The target is a DUF3067 family protein from Trebouxiophyceae.

Target sequence: MEKARLRLSRTFETPSISGQELRDLIVEKWGRSYDTRLHKRGQRMYLQIMWKFLEQRSFHLNENEYQAQLDAVAEYLTLWRVGPTVRAAIRSAPPRGPGYTGGGGARAVSIPLDVQVDGARSGEWDSF

Starting minibinder: MSLREALKELLREFGGSPRNLIELLAIGAQVARIVEREPDPEQRAEDINDVLEFIDFINSKLARLQ

Structure prediction before any mutation:
Amino acid sequence: MEKARLRLSRTFETPSISGQELRDLIVEKWGRSYDTRLHKRGQRMYLQIMWKFLEQRSFHLNENEYQAQLDAVAEYLTLWRVGPTVRAAIRSAPPRGPGYTGGGGARAVSIPLDVQVDGARSGEWDSF
Amino acid sequence: MSLREALKELLREFGGSPRNLIELLAIGAQVARIVEREPDPEQRAEDINDVLEFIDFINSKLARLQ
């Protein structure tokens, strides 16, 4: 019965993701309200979880600004229908989060998104 | 005025503060919803790319503000 209940919960996962859910996923996984960005590299978009975080004194945004930025990021993720991708990627990520690498560098956690900008997806756009 | 030029003008006028940059990021999401409905696939791809460059620019501005 437990396996059936677990499979049903996966079936009911929503395609949308809110800024609050995104924050909760990050904090539950890695313990801090890490900064995020949407980053384009070549033909591919990434959601990056950056090494700076709200709780550090030097962070450039206050809490309201951080939440507003996260809400905006989540709107793009919902529009692109990649909420489940992000949810699954954070949940399955290693427990080691973003951070400094001892050699003066830093490491983000990068989540590739399936966001396409060419005509190959014109049929999906027309379904609205 | 092209979408790219319009987005750049918004950044020139409003892009001096973290609060304004974050509001511009949210406006970009509304623009993305509008461009999603463009029937010409080449124009739609160009418009989507303009929004993605807008996002990337805002993110780099926010990273430089203290």
């Amino acid at each position: 019965m437990e396996k059936a209940r677990l499979r049903l919960s996966r079936t009911f996962e929503t395609p949308s993701i809110s800024g609050q859910e995104l924050r909760d996923l990050i904090v539950e996984k890695w313990g801090r309200s890490y900064d995020t960005r949407l980053h384009k590299r070549g033909q591919r978009m990434y959601l990056q979880i950056m090494w700076k975080f709200l709780e550090q004194r030097s962070f450039h945004l206050n809490e309201n600004e951080y939440q507003a930025q996260l809400d905006a990021v989540a709107e793009y993720l919902t529009l692109w229908r990649v909420g489940p991708t992000v949810r699954a990627a954070i949940r399955s990520a290693p427990p080691r989060g973003p951070g400094y690498t001892g050699g003066g560098g830093a490491r983000a956690v990068s989540i590739p998104l399936d966001v396409q900008v060419d005509g190959a997806r014109s049929g999906e756009w027309d379904s609205f | 005025m092209s979408l790219r030029e319009a987005l750049k003008e918004l950044l020139r006028e409003f892009g001096g503060s973290p609060r304004n940059l974050i509001e511009l990021l949210a406006i970009g999401a509304q623009v993305a919803r509008i461009v999603e409905r463009e029937p010409d696939p080449e124009q739609r791809a160009e418009d989507i790319n303009d929004v993605l460059e807008f996002i990337d620019f805002i993110n780099s501005k926010l990273a430089r503000l203290q």

Every structure and ranking here is a computed prediction, with no measurement of binding behind it.

## Ile22Phe, Leu25Phe and Ile55Leu

The first variant changes three hydrophobic binder residues. Ile22 rests against the target's Leu61, Glu65, Ala68 and Gln69, Leu25 against Ala72 and Tyr76, and Ile55 against Leu38, Tyr76 and Trp80.

It ranks far lower than the start, which remains the working design. No reliable binding pose emerges. The aromatic rings may be too bulky for this surface, but no single mutation can be blamed.

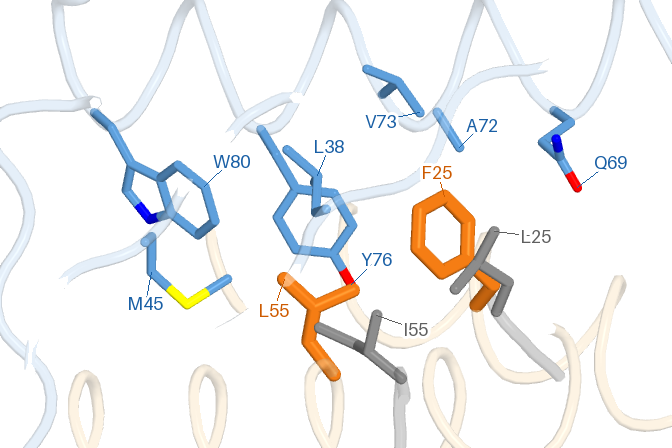
Leu25Phe and Ile55Leu near the target's Leu38, Ala72, Tyr76 and Trp80, with old side chains in gray, new ones in orange and target residues in blue. The close-ups each come from a single predicted structure, whose polar contacts are dashed; the text follows the consensus of the predictions, so the two can differ.

## Leu65Met

Leu65, near the binder's C-terminus, only grazes the target's His60.

With methionine there, the ranking is essentially unchanged, and leucine stays. Met65 finds no lasting contact, and a hydrogen bond from the binder's Gln30 to the target's Glu75 disappears at no apparent cost.

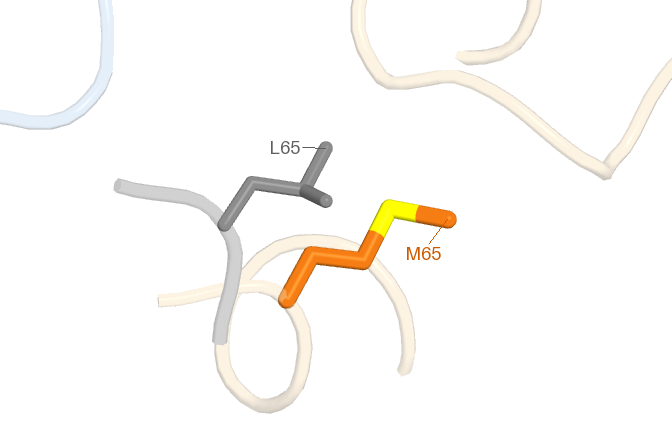
Leu65Met, with no target residue close enough to be drawn.

## Glu36Asn, Arg44Ile and Ala45Val

The binder's Glu36 leans on the target's Leu79, Arg44 has no consistent partner, and Ala45 just brushes Asp118.

Changed together, they give a variant that ranks far lower and cannot be placed on the target with confidence. All three new residues form helices less readily than the old ones, so the binder's fold may suffer, though their effects can't be separated.

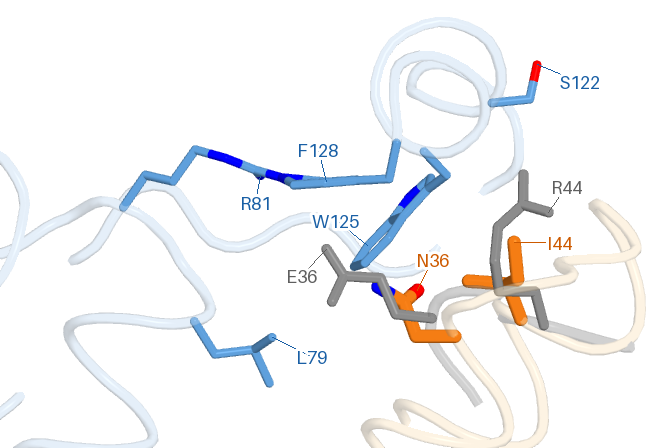
Glu36Asn and Arg44Ile laid onto the earlier design's pose, with target residues including Leu79 and Arg81.

## Ala29Ile

Ala29, in the binder's second helix, sits against the target's Glu75 and Tyr76, and its backbone hydrogen-bonds to that tyrosine.

Isoleucine ranks far lower and is dropped. It keeps those contacts and adds the target's Ala72, but the binder's Leu25 stops packing against Tyr76. A branched side chain probably takes up too much room where the two helices meet.

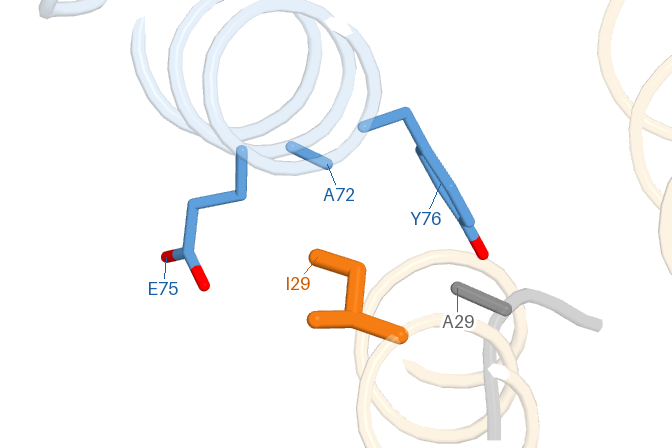
Ala29Ile beside the target's Ala72, Glu75 and Tyr76.

## Ala29Gly

This mutation removes the same alanine's methyl group, which touches the target's Glu75 and Tyr76.

The variant ranks lower, so alanine stays. Gly29 retains the backbone hydrogen bond to Tyr76 but loses the packing. The methyl seems to fill a small space usefully, and glycine may also loosen the helix.

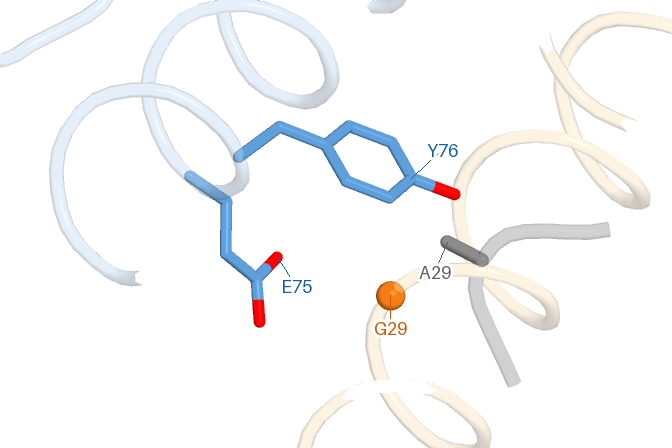
Ala29Gly beside the target's Glu75 and Tyr76.

## Leu52Ala

In the binder's third helix, Leu52 packs against the target's Met45, Trp80 and Val117.

Trimming it to alanine ranks far higher, and this becomes the working design. Of those partners, Ala52 keeps only Val117. Elsewhere, the binder's Asp56 now packs against the target's His39, Ser60 hydrogen-bonds to Arg37, and Lys8 forms a salt bridge with Glu124. Leucine may have been propping the helix away from the target's strands, despite its own good-looking contacts.

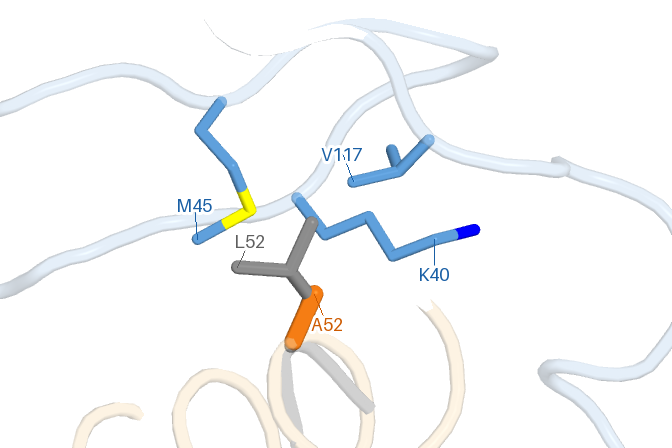
Leu52Ala near the target's Lys40, Met45 and Val117, with the old binder laid onto the new pose.

## Ser60Asn

The binder's Ser60 makes a hydrogen bond to Arg37 on a target strand.

Asparagine ranks lower and is not kept. The bond to Arg37 survives and the binder's Ala52 gains contact with Met45, but Asp56 no longer packs against the target's His39. The larger side chain may shift how the helix lies along the strand.

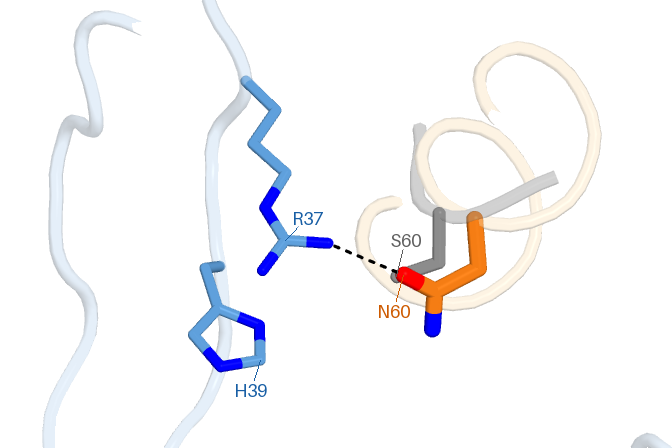
Ser60Asn next to the target's Arg37 and His39.

## Arg37Trp

The binder has its own Arg37, in the second helix, with no lasting contact to the target.

Tryptophan here ranks far lower, so arginine stays. It finds no partner either, yet the pose shifts: the binder's Ala52, Glu53 and Ile55 lose their packing against the target's Val117, Lys40 and Trp80, respectively. The cause is likely indirect, perhaps a disturbance of the binder's own helix packing.

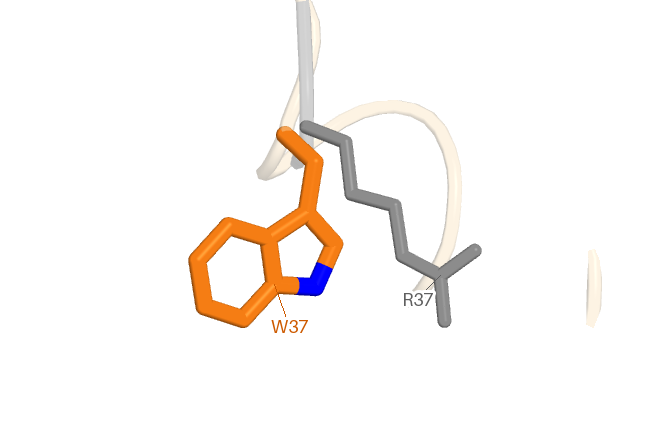
The binder's Arg37Trp, with the old binder laid onto the new pose and no target residue near enough to show.

## Gln66Glu

Gln66, the binder's last residue, lies against Lys52 in a target loop.

The glutamate variant ranks higher and takes over as the working design. Glu66 itself has no stable contact in this model, while the binder's Leu62, Arg64 and Leu65 gain packing against the target's Gln69, His60 and Arg37, respectively. The tail seems to settle differently, but the contacts don't show why.

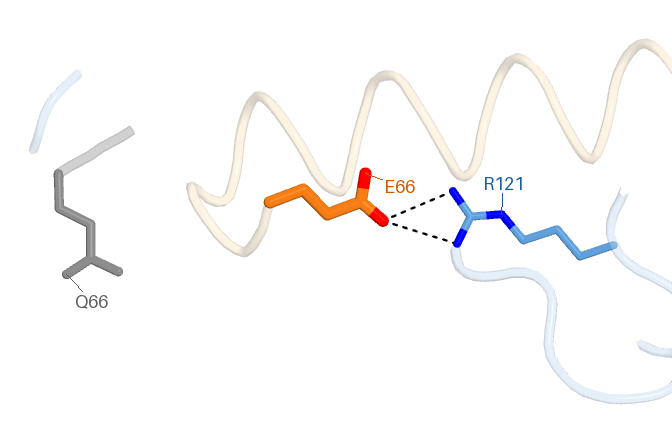
Gln66Glu and the target's Arg121, with the old binder laid onto the new pose.

## Pro18Lys, Arg33Ile and Phe57His

The binder's Pro18 touches the target's Leu61. Arg33 forms a salt bridge with Glu75 and rests on Leu79, and Phe57 packs against Trp125 and Phe128.

This variant ranks higher, and all three mutations join the working design. Lys18 keeps Leu61, adding a salt bridge to the target's Glu65 and a hydrogen bond to the backbone of His60. Ile33 holds Leu79 without the salt bridge, and His57 keeps both aromatic partners. Lysine's new bonds are a plausible source of the gain, but the credit belongs to the set.

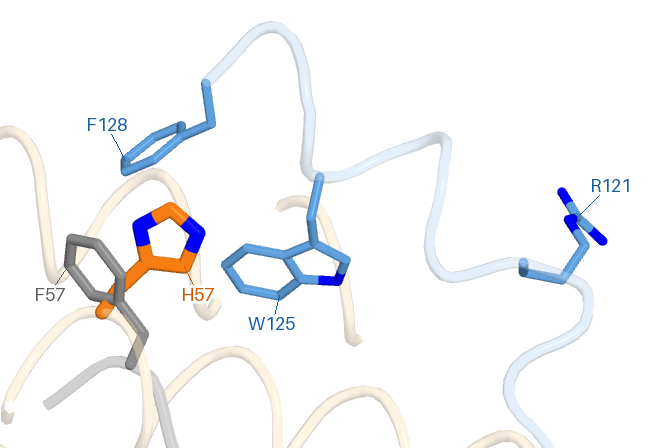
Phe57His among the target's Arg121, Trp125 and Phe128.

## Glu36Gln

In the current model, the binder's Glu36 packs against the target's Trp80.

Swapping it for neutral glutamine lowers the ranking, so glutamate stays. Gln36 touches Leu79 instead, and farther away the binder's Lys18 loses its hold on Leu61 and Glu65. The charge may help position the helix, though no salt bridge at position 36 accounts for that.

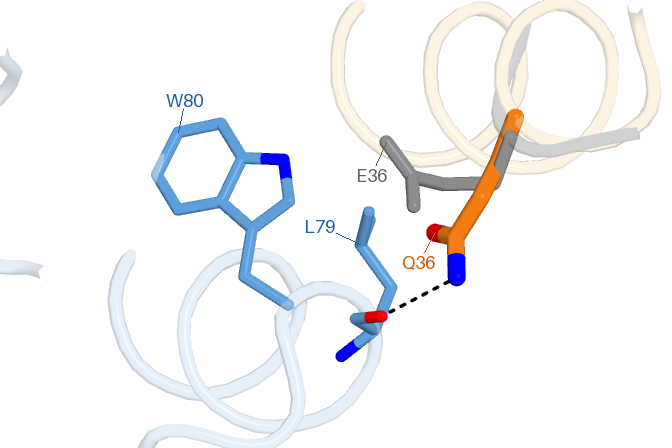
Glu36Gln near the target's Leu79 and Trp80.

## Glu66Ser

By this stage, the binder's Glu66 is modelled in a salt bridge with the target's Lys52 and against His60.

Serine ranks about the same, and the working design keeps glutamate. Ser66 still touches His60 but gives up the salt bridge. That ion pair apparently adds little, as is common at a mobile, exposed chain end.

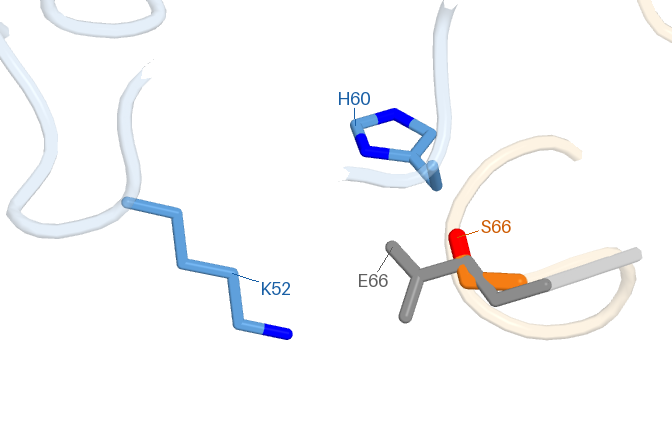
Glu66Ser with the target's Lys52 and His60.

## Val51Leu

Val51, in the binder's third helix, makes only glancing contact with the target's Tyr76.

The variant ranks far lower and is set aside. Leucine gets no better grip on Tyr76, while contacts between the binder's first helix and the target's Glu124 and Trp125 rearrange. The extra bulk may push the binder's helices apart, though the contacts alone don't explain so large a drop.

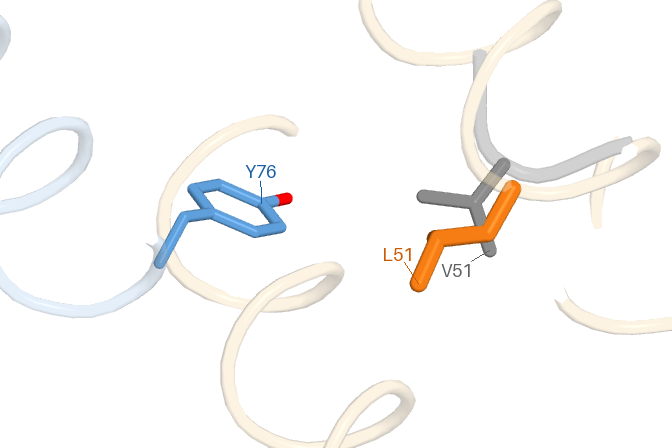
Val51Leu near the target's Tyr76.

## Asp50Val

The binder's Asp50 hydrogen-bonds to the target's Trp125.

Valine ranks lower, leaving aspartate in place. Val50 hardly reaches the tryptophan, and although the binder's Glu53 picks up a hydrogen bond to it, Leu11 loses contact with the target's Phe128. A polar acceptor seems to suit this edge of the indole ring better than a hydrophobic group.

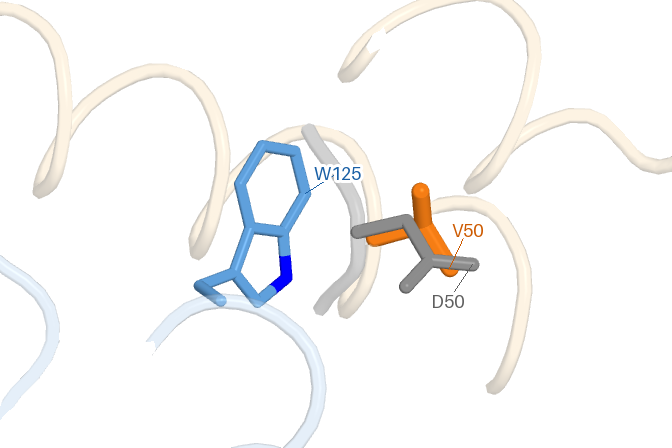
Asp50Val beside the target's Trp125.

## Ala26Ser, Ala29Gly and Asn59His

The binder's Ala26 skims the target's Ala72 and Glu75, and Ala29 packs against and hydrogen-bonds to Tyr76. Asn59 lies against the target's Arg37 and hydrogen-bonds to the backbone of Leu38.

The combination ranks far lower and is discarded. Ser26 only skims Ala72, Gly29 loses its hold on Tyr76, and His59 keeps asparagine's contacts while adding packing against Leu38. Glycine ranked lower on its own earlier, so it probably contributes, but the other two mutations are untested alone.

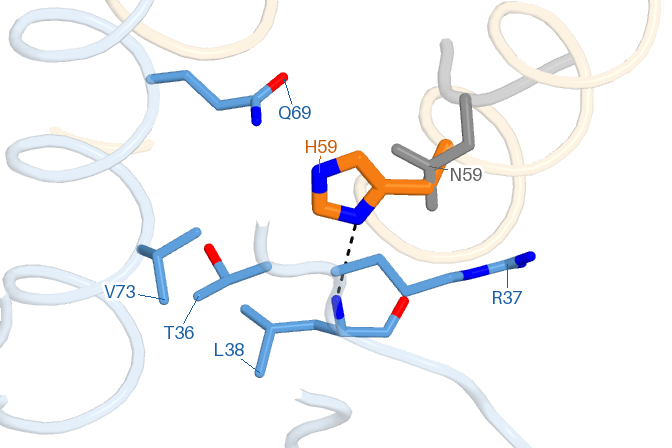
Asn59His among the target's Thr36, Arg37, Leu38, Gln69 and Val73.

## Ile55Val

The binder's Ile55 nestles against the target's Leu38 and Tyr76.

Shortening it by one carbon gives a lower ranking, so isoleucine stays. Val55 touches both residues, but the binder's Ile22 loses Gln69 and Ala32 loses Tyr76. Valine probably fills this hydrophobic patch less completely, letting the neighboring helix shift.

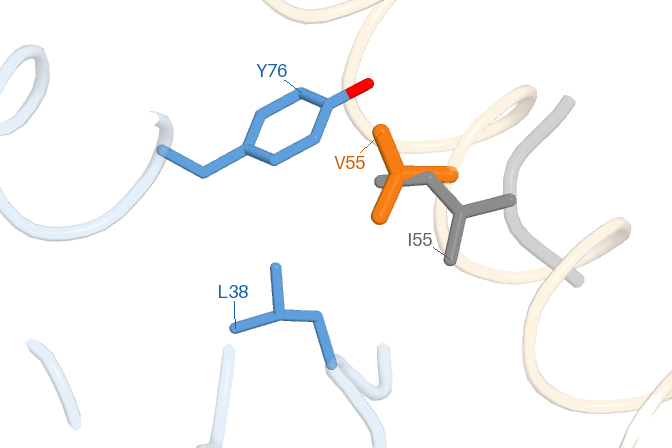
Ile55Val against the target's Leu38 and Tyr76.

## Arg4Tyr, Glu53Ser and Glu66Ser

The binder's Arg4 forms a salt bridge with the target's Glu124 and packs against Trp125 and the like-charged Arg121. Glu53 pairs with Lys40, hydrogen-bonds to Ser122 and touches Trp125. Glu66 pairs with Lys52 and touches His60.

This variant ranks far lower and is not adopted. All three residues lose their salt bridges, though Tyr4 hydrogen-bonds to the backbone of Glu124 and Ser53 to Lys40. Since Glu66Ser alone made little difference, suspicion falls on position 4, position 53 or both.

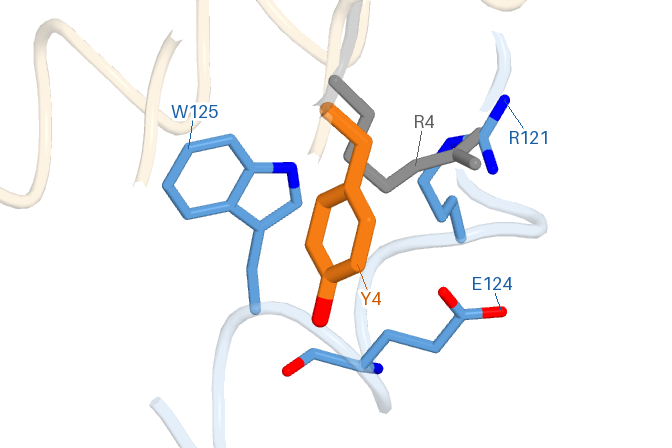
Arg4Tyr among the target's Arg121, Glu124 and Trp125.

## Ala29Ser

This mutation adds a hydroxyl to the binder's Ala29, which packs against the target's Tyr76 and hydrogen-bonds to it through the backbone.

Serine ranks far lower, and alanine is retained. Ser29 keeps those contacts and even gains a hydrogen bond to the target's Glu75, but the binder's Ala32 and Glu36 lose Leu79 and Trp80, respectively. As with isoleucine, anything beyond a methyl seems to unseat the helix.

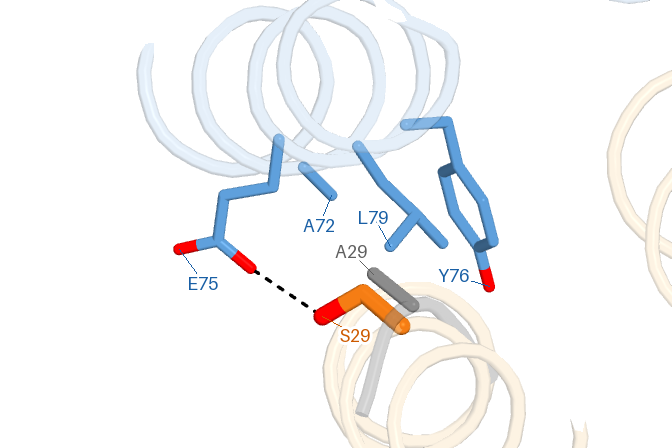
Ala29Ser with the target's Ala72, Glu75, Tyr76 and Leu79.

## What this target wants

The best design carries Pro18Lys, Arg33Ile, Leu52Ala, Phe57His and Gln66Glu. It ranks far higher than the start, with a confidently predicted interface.

Final sequence: MSLREALKELLREFGGSKRNLIELLAIGAQVAIIVEREPDPEQRAEDINDVAEFIDHINSKLARLE

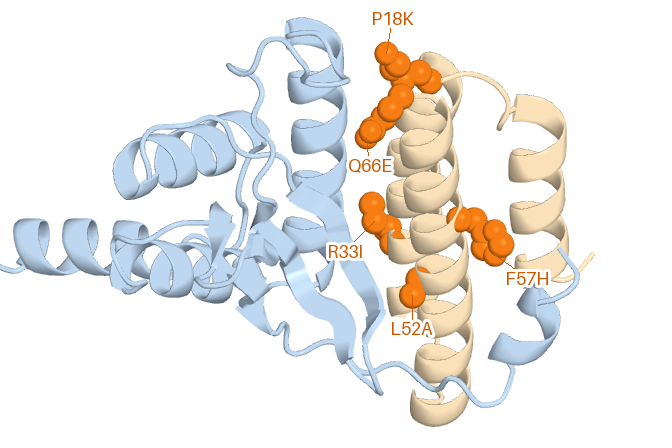
The final complex, with the target in pale blue, the binder in pale orange and side chains that differ from the start as orange spheres.

The predictions favor closely sized hydrophobic residues around the target's Tyr76. The binder's Ile22, Leu25, Ala29, Ala32 and Ile33 follow the target helix from Glu65 to Leu79, and Ile55 spans Tyr76 and Leu38. Alanine outranks every alternative tried at 29, and isoleucine outranks valine at 55. At binder position 52, facing the target's Lys40 and Met45, alanine is strongly preferred to leucine.

Around that center, the models favor polar partners: the binder's Asp56, Asn59 and Ser60 along the target strand from Arg37 to His39, Asp50 at Trp125, and Glu36 beside Trp80. Salt bridges from the binder's Arg4, Lys18 and Glu53 to the target's Glu124, Glu65 and Lys40 look useful, though none was tested alone. The target's Trp125 and Phe128 are covered by the binder's first helix and His57.

The binder's last two positions tolerate some change. The predictions mainly argue against added bulk at binder positions 29, 51 and 60, or a tryptophan at 37, and against trusting a new contact that comes at the expense of the surrounding fit.